# Side-chain substitutions in a nanobody directed at a DUF1795 protein

A binder at this site must cover exposed hydrophobic side chains while accommodating the acids, amides and backbone groups scattered among them. Burying the former is generally favorable, but any polar group stripped of water needs a new partner. The target is a DUF1795 domain-containing protein from Planctomycetales, and the binder is a 112-residue nanobody (VHH). All structures and binding effects described here are computed, and however plausible, none has been measured.

Target sequence: MPVVCELPGARFEYPENWELEDASQQQTAQVTVLAPGTGMWQITQHPANAEAEPLFDEAIAALRKEYREIEVLPATDALEGRELTGFDVNFFYLDLVVSIWLRAVPTPQGLYMVMCQAEDRELQQVGPVFRAMIASLLRSLPK

Starting nanobody: EVQLVESGGGLVQAGGSLRLSCVASGIPLTLLGNAWYRQPPGNERDWVATIVLTISSSADSVKGRFTVSRDNAKNTLYLQMNSLEPEDTATYYCWDKLGKIWGQGTLVTVSS

Backbone model:
């Protein structure tokens, strides 16, 4: 059964067996949801007038600094009648291939940044869940 | 061999400060989910603080008093604990999400 997490002007649903780490302060969301394996889904709230591109650039720059042979691909998702843009990032960590999805969701209450992570062999199982969590977030928005 | 080793625990008076270290060996610390947890005596393990990429977060009970940080050159995760209270008495564990590994823990005792 899905569990609901409330955010300023939004909400999302996540699996009950995943672990929520809520670091939100008053009116500023910062939430991480941990899947049982390597999977992690994180959402952070930024000011409504923030631009997504500098935030993507900062995240990608941090990854490039620490990991060799990083692959960065522009990504566009069509979900719930909205177009989400961002990046898919792939890199090696020891003998694993790790995948990261970076997405931005602009809302009147803020620019929500979503980051999804898993090693590639787990992604077949958790990837659909990551997408469903993003879809539930989008369904909660006015439109 | 992959392991995380915590250090820096001990006995400290209430209001004091302590800095915990977690050194990773056999793996590089990731940017993608390093955390501190604690287990008070006779209680369940509780989340304390997490750092992902450049963004740190902490539980309400320690917000403003504890700071997580990472030094990638030293392959070390830190927890700076200020304004310690007796309720902070616990065994502190570091954790790495991608490596799916826990440290052995370091005991912090805060006396009044």
């Amino acid at each position: 059964m899905p569990v609901v997490c409330e955010l300023p002007g939004a909400r999302f649903e996540y699996p009950e067996n995943w672990e929520l780490e809520d670091a939100s302060q008053q009116q500023t969301a910062q939430v991480t949801v941990l899947a049982p394996g390597t999977g992690m889904w994180q959402i952070t709230q930024h000011p409504a007038n923030a631009e997504a591109e500098p935030l993507f650039d900062e995240a990608i720059a941090a990854l490039r600094k620490e990991y060799r042979e990083i692959e960065v691909l522009p990504a566009t998702d069509a979900l719930e009648g909205r177009e989400l843009t961002g990046f898919d990032v792939n890199f090696f960590y020891l003998d694993l291939v790790v995948s990261i999805w970076l997405r931005a969701v602009p809302t009147p209450q803020g620019l929500y940044m979503v980051m999804c992570q898993a090693e590639d062999r787990e992604l077949q199982q958790v990837g659909p869940v990551f997408r469903a969590m993003i879809a539930s977030l989008l369904r909660s928005l006015p439109k | 061999e992959v392991q995380l080793v915590e250090s820096g625990g001990g006995l400290v008076q209430a209001g004091g400060s302590l800095r915990l270290s977690c050194v990773a060996s056999g793996i590089p610390l990731t940017l993608l989910g390093n955390a501190w947890y604690r287990q008070p005596p006779g209680n369940e393990r509780d989340w304390v603080a997490t750092i992902v990429l450049t963004i740190s977060s902490s539980a309400d009970s320690v917000k403003g008093r504890f700071t997580v940080s990472r030094d990638n050159a030293k392959n070390t995760l830190y927890l700076q604990m200020n304004s310690l209270e007796p309720e902070d008495t616990a065994t502190y564990y570091c954790w790495d999400k991608l490596g799916k590994i826990w440290g052995q823990g370091t005991l912090v005792t805060v006396s009044s």

Residues are numbered sequentially along each chain, without an antibody numbering scheme. In the starting model, the binder's CDR1 loop lies against a target helix bearing Leu63 and Glu66 and against the nearby strands. CDR2 reaches target Glu21, Gln30 and Met40, and CDR3 meets the target loop from Ala35 to Gly39. Every substitution is in the binder, and each variant is built on and compared with the reference, the best design up to that point.

## 1. p.Gly33Leu

Introducing p.Gly33Leu yields a binder that is predicted to grip the target more firmly than the starting design. Gly33, in CDR1, makes no steady contact, whereas leucine rests against target Met40. Covering this nonpolar side chain plausibly accounts for the gain, although other contacts also shift. Binder Leu53 gains contact with target Met115, while binder Leu31 loses both its contact with target Leu63 and its backbone hydrogen bond to target Tyr67. This variant becomes the reference.

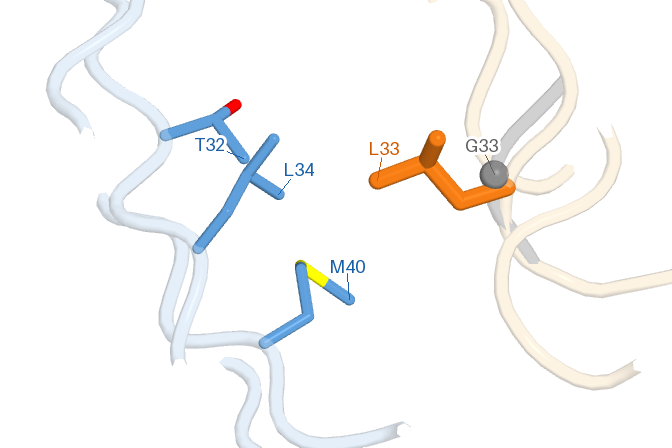
The p.Gly33Leu site beside target Thr32, Leu34 and Met40, with the old residue in gray, the new side chain in orange and target residues in blue. In every panel, a dashed line is a polar contact in that particular model; a bond that most other predictions lack is treated as absent in the text.

## 2. p.Ser57Tyr

Should p.Ser57Tyr be made, predicted recognition of the target continues essentially unaltered. Ser57, in CDR2, only grazes target Ala23 and Gln30. Tyrosine lies against both and reaches target Glu21 and Thr32, forming hydrogen bonds with them. However, binder Ser56 and Lys63 lose their hydrogen bonds to target Gln30 and Ala23, respectively, so gains and losses may cancel. The reference is unchanged.

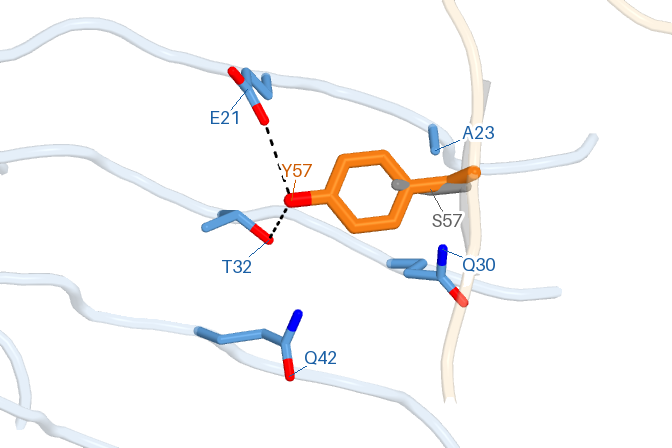
The p.Ser57Tyr site with target Glu21, Ala23, Gln30, Thr32 and Gln42.

## 3. p.Leu98Met

As long as p.Leu98Met is the only change, the binder is expected to track the reference closely. Leu98, in CDR3, sits among target Thr38, Tyr93, Val98 and Gln117. The longer, unbranched methionine keeps the first three and exchanges Gln117 for target Leu96, Ala118 and Glu119. The two side chains are similar in volume and hydrophobicity, which may explain why the wider reach brings no clear benefit. The substitution is not retained here.

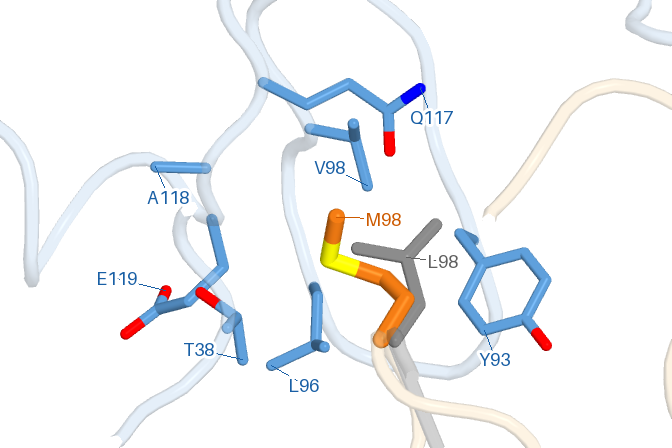
The p.Leu98Met site with target Thr38, Tyr93, Leu96, Val98 and Gln117 to Glu119.

## 4. p.Ile27Pro + p.Leu98Phe

With p.Ile27Pro + p.Leu98Phe, the computed affinity for the target falls. In CDR1, Ile27 touches target Tyr93 and Leu94, but proline keeps only Leu94. Phe98 likewise gives up target Tyr93 while reaching Leu96, Ala118 and Glu119, and binder Asp96 loses its hydrogen bond to the same tyrosine. Withdrawal from Tyr93 is a plausible cause, though the effects of the two substitutions cannot be separated. Neither is kept.

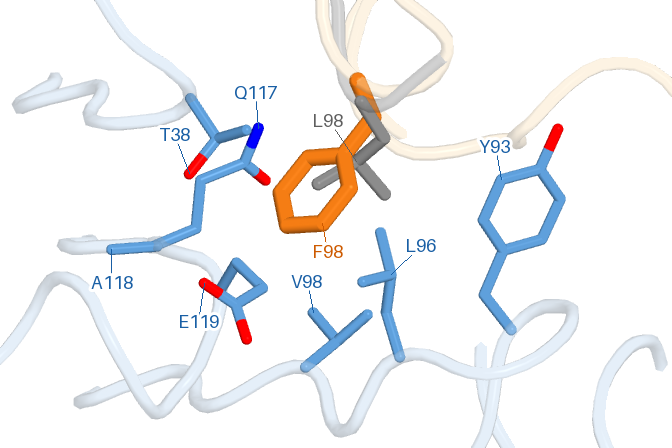
The p.Leu98Phe site with target Thr38, Tyr93, Leu96, Val98 and Gln117 to Glu119.

## 5. p.Lys97His

In this binder, p.Lys97His sharply reduces predicted binding. Lys97, in CDR3, runs along target Leu34 and Thr38 and forms hydrogen bonds to the backbone of target Ala35, Gly37 and Gly39. Histidine still touches Leu34 and Thr38, but bonds only to the backbone of Thr38 and Gly39. Binder Lys100 also loses its salt bridge to target Glu122. A flexible chain ending in an ammonium group suits a loop lined with carbonyls, and a short, mostly neutral ring probably cannot replace it. Lysine is retained.

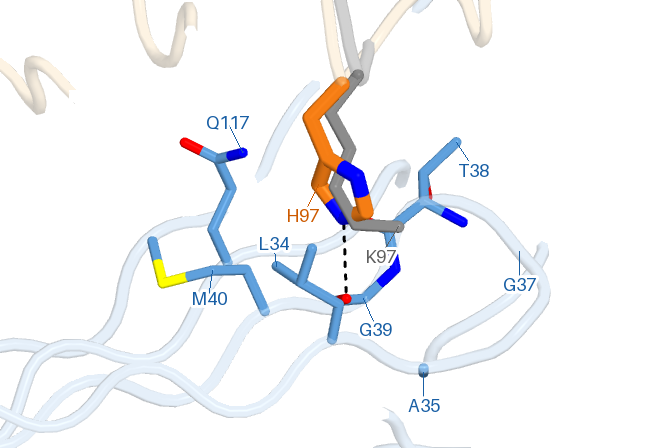
The p.Lys97His site with target Leu34, Ala35 and Gly37 to Met40.

## 6. p.Leu98Tyr

Introducing p.Leu98Tyr yields a binder that is modelled to grip the target far less firmly than the reference. No reliable bound arrangement emerges, so tyrosine's contacts cannot be compared with those of leucine at target Thr38, Tyr93, Val98 and Gln117. Since methionine is tolerated, the rigid ring and its hydroxyl may be too bulky or too polar for this space. The reference stands.

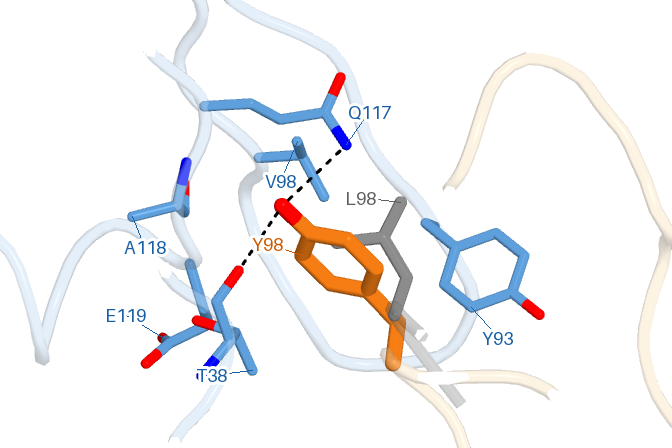
The p.Leu98Tyr site with target Thr38, Tyr93, Val98 and Gln117 to Glu119.

## 7. p.Ser56Asn + p.Asp96Pro

Should p.Ser56Asn + p.Asp96Pro be made, predicted recognition deteriorates severely. In the reference, Ser56 in CDR2 makes a backbone hydrogen bond to target Gln30, and Asp96 in CDR3 bonds to target Tyr93. The variant cannot be placed on the target with confidence. Proline lacks a hydrogen-bonding side chain and could distort the backbone next to binder Lys97, but the asparagine may contribute as well. Both are discarded.

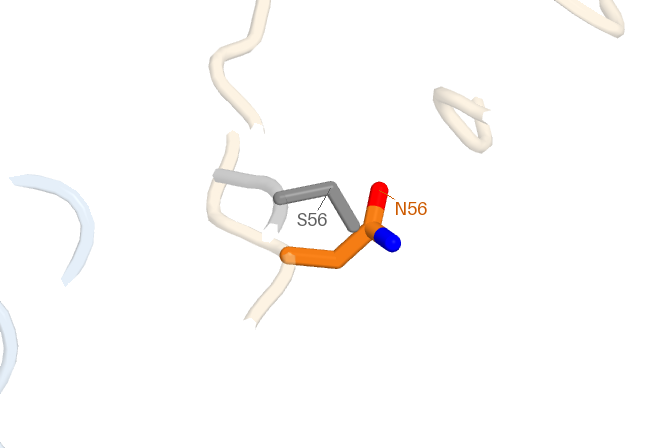
The p.Ser56Asn site, with no target residue near enough to be drawn.

## 8. p.Leu31Ile + p.Leu98Asp

As long as p.Leu31Ile + p.Leu98Asp is included, the binder is expected to underperform the reference by a wide margin. Leu31, in CDR1, and Leu98 both touch target Tyr93 in the reference, but the variant's position on the target is too uncertain to assign contacts. Aspartate would put a charge beside target Val98 and near Glu119, making it the likelier liability on chemical grounds, although this pair does not isolate it. The variant is set aside.

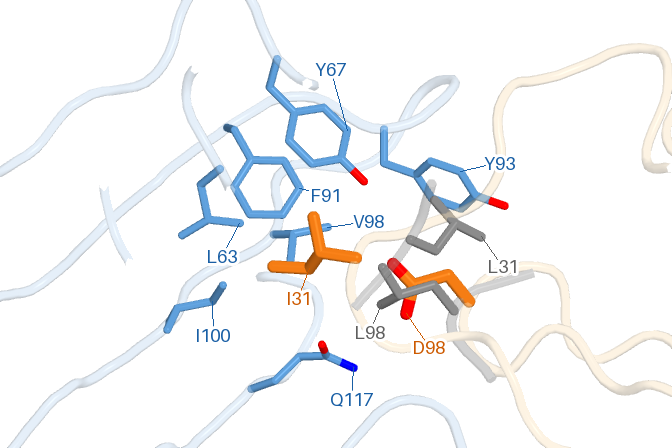
The p.Leu31Ile + p.Leu98Asp variant laid onto the reference pose, with target Leu63, Tyr67, Phe91, Tyr93, Val98, Ile100 and Gln117.

## 9. p.Gly99Leu

With p.Gly99Leu, the computed affinity stays about where it was. Gly99, in CDR3, scarcely reaches target Tyr93, whereas leucine settles against it. Meanwhile, binder Asp96 loses its hydrogen bond to that tyrosine, and binder Lys97 loses some contact with target Gly39. The added nonpolar contact may merely compensate for these losses. The reference keeps glycine.

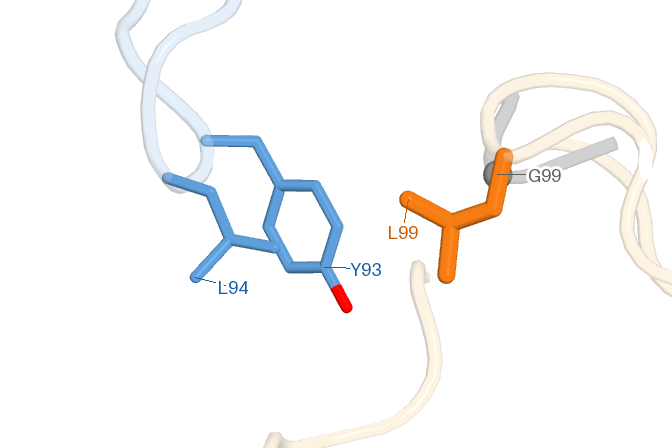
The p.Gly99Leu site with target Tyr93 and Leu94.

## 10. p.Leu31Thr + p.Lys97Asn

In this binder, p.Leu31Thr + p.Lys97Asn greatly reduces predicted binding. Thr31 touches target Glu66 in place of Tyr93. Asn97 only brushes target Gly37, Thr38, Met40 and Gln117, and makes none of lysine's hydrogen bonds to the loop backbone. This agrees with the histidine result and suggests a need for length and charge at position 97, although threonine may add to the loss. Neither substitution is carried forward.

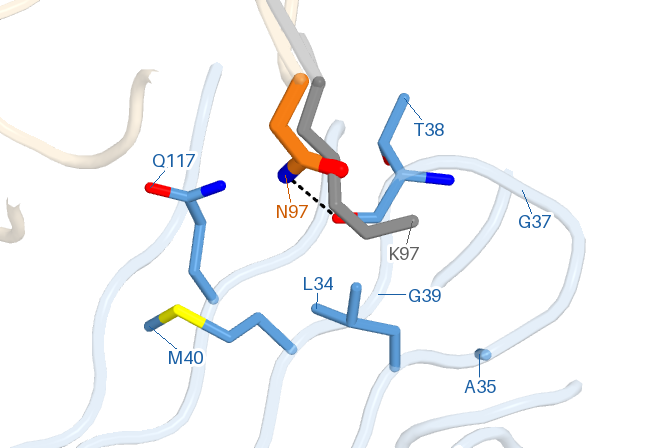
The p.Lys97Asn site with target Leu34, Ala35, Gly37 to Met40 and Gln117.

## 11. p.Ser58His

Introducing p.Ser58His yields a binder that is predicted to grip the target about as firmly as the reference. At this CDR2 position, both serine and histidine make only glancing contact with target Ala23. Binder Ser57 gains a hydrogen bond to target Gln30, with no evident benefit. Position 58 appears too peripheral for this exchange to matter, and the reference is unchanged.

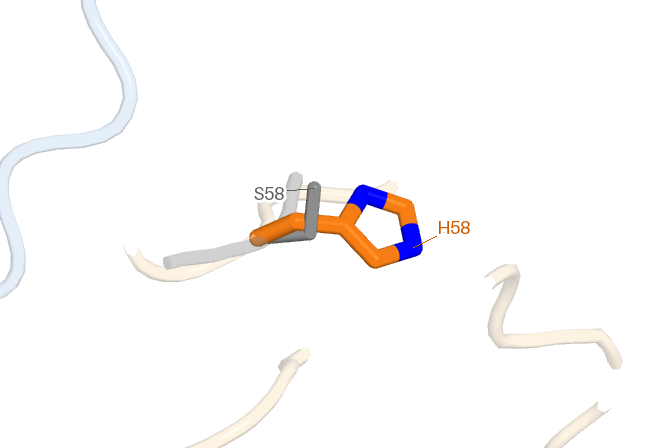
The p.Ser58His site, where no target residue lies within drawing range.

## 12. p.Leu31Ile + p.Leu98Met

Should p.Leu31Ile + p.Leu98Met be made, predicted recognition improves. Where Leu31 touches target Tyr93, isoleucine nestles against target Ala62, Leu63, Glu66 and Tyr67 and restores the backbone hydrogen bond to Tyr67. Met98 keeps the same target neighbors as leucine. Binder Pro28 regains contact with target Tyr93, while binder Asp96 loses its hydrogen bond there.

Methionine alone is neutral on this same reference (variant 3), which points to isoleucine's fit against the helix, either by itself or in concert with methionine. The result also strengthens the case against aspartate in variant 8. Both substitutions enter the reference.

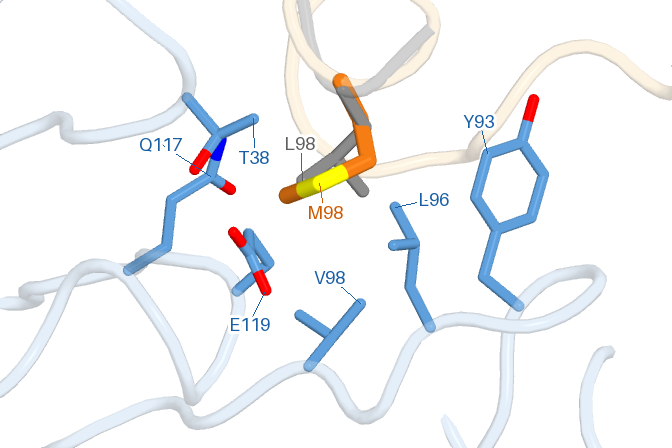
The p.Leu98Met site with target Thr38, Tyr93, Leu96, Val98, Gln117 and Glu119.

## 13. p.Ser57Val

As long as p.Ser57Val is included, the binder is expected to fall far short of the reference. Valine makes fuller contact with target Ala23 and Gln30 than serine does, and no other contact is lost, so the contacts do not explain the decline. Serine and tyrosine, both tolerated here, each carry a hydroxyl and lack valine's branching next to the backbone. Either difference might matter. Valine is rejected.

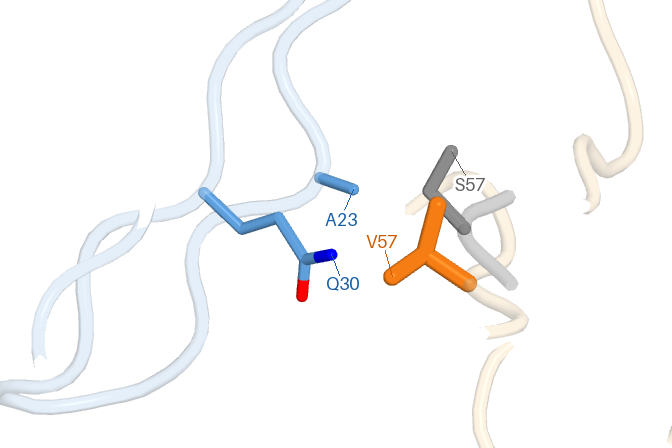
The p.Ser57Val site with target Ala23 and Gln30.

## 14. p.Leu33Phe + p.Lys97Val

With p.Leu33Phe + p.Lys97Val, the computed affinity falls steeply. The variant gives no dependable model of the complex. Valine's side chain cannot supply the hydrogen bonds that Lys97 makes to the target loop, and phenylalanine may crowd target Met40 where Leu33 fits. The earlier results at position 97 cast suspicion on valine, but leave the effect of phenylalanine open. The reference stands.

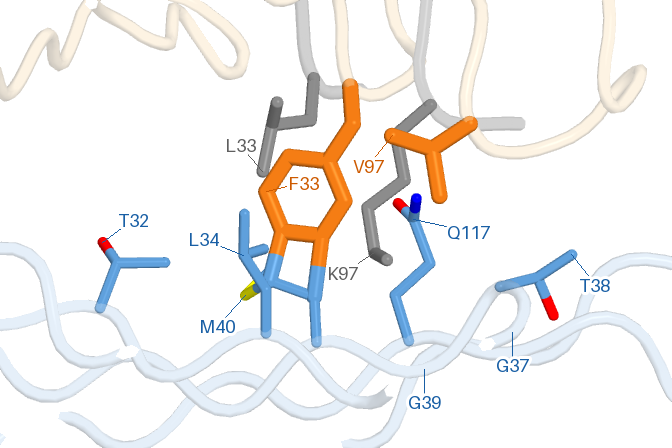
The p.Leu33Phe + p.Lys97Val sites with target Thr32, Leu34, Gly37 to Met40 and Gln117.

## 15. p.Ser57Tyr + p.Gly99Ile

In this binder, p.Ser57Tyr + p.Gly99Ile boosts predicted binding. Tyr57 again lies along target Glu21, Ala23 and Gln30 and forms hydrogen bonds to Glu21 and Thr32, while Ile99, like glycine, hardly reaches target Tyr93. Binder Pro28 and Leu32 gain contact with target Leu94 and Val98, respectively. Losses include the hydrogen bonds from binder Ser56 to target Gln30 and from binder Lys97 to target Gly39.

Tyrosine supplies the direct new contacts, yet it is neutral on the earlier reference (variant 2). The gain may therefore depend on Ile99, perhaps through the shape of CDR3, or on the substitutions adopted in between. Both changes enter the reference.

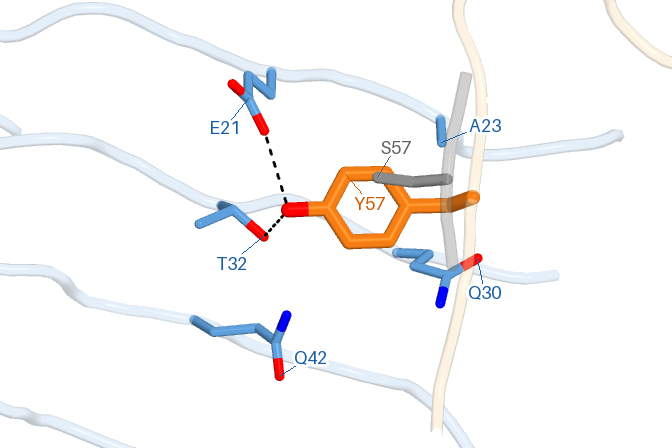
The p.Ser57Tyr site with target Glu21, Ala23, Gln30, Thr32 and Gln42.

## 16. p.Pro28Lys + p.Leu33Asn

Introducing p.Pro28Lys + p.Leu33Asn yields a binder that is modelled to grip the target about as firmly as the reference. Lys28, in CDR1, preserves the backbone hydrogen bond to target Tyr93 and trades contact with target Leu94 for a salt bridge to target Glu66. Asn33 still rests against target Met40. Filling that space may matter more than strict hydrophobicity, or the salt bridge may offset a loss at position 33. Neither substitution is adopted.

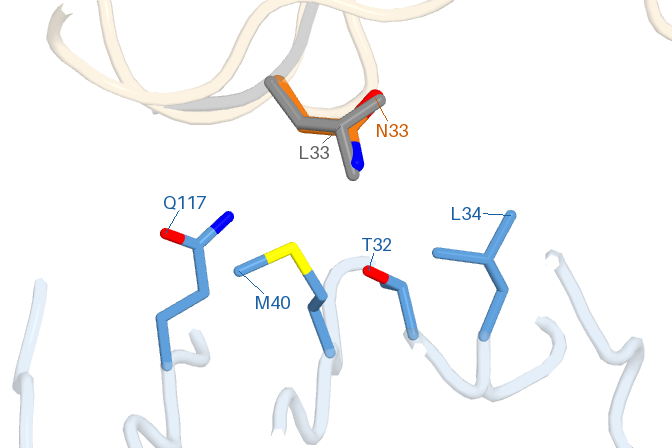
The p.Leu33Asn site with target Thr32, Leu34, Met40 and Gln117.

## Final design and requirements of the site

The best design is variant 15, which carries p.Leu31Ile + p.Gly33Leu + p.Ser57Tyr + p.Leu98Met + p.Gly99Ile. It is predicted to bind far better than the starting nanobody, and its interface is modelled with confidence.

Final nanobody: EVQLVESGGGLVQAGGSLRLSCVASGIPLTILLNAWYRQPPGNERDWVATIVLTISYSADSVKGRFTVSRDNAKNTLYLQMNSLEPEDTATYYCWDKMIKIWGQGTLVTVSS

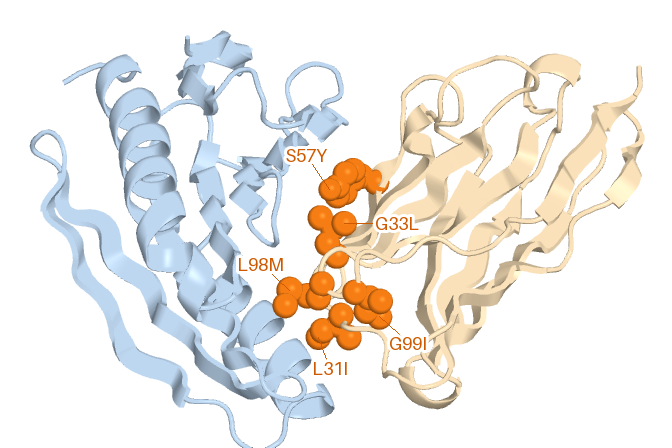
The final complex, with the target in pale blue, the binder in pale orange and side chains that differ from the start as orange spheres.

The predictions favor aliphatic side chains across the nonpolar center of the site: binder Ile31 against the target helix around Leu63, and binder Leu33 over target Met40. Binder Leu32 and Leu53, never varied, cover target Phe91, Val98, Ala59 and Met115, while binder Ile27, Pro28 and Thr30 meet target Tyr93. Binder position 98 accepts leucine or methionine, and variants with an aromatic ring or an acid there all fare worse.

Among the polar contacts, the predictions most consistently favor binder Lys97, whose long cationic side chain reaches the target backbone at Ala35 and Gly37. Every variant that replaces it is computed to bind far more weakly. Target Glu21 takes hydrogen bonds from binder Trp47, Thr50 and Tyr57, the last being favored in the design that also carries Ile99. The modelled results argue against valine at binder position 57, and counsel caution with proline at 27 or 96, each tested only in a pair.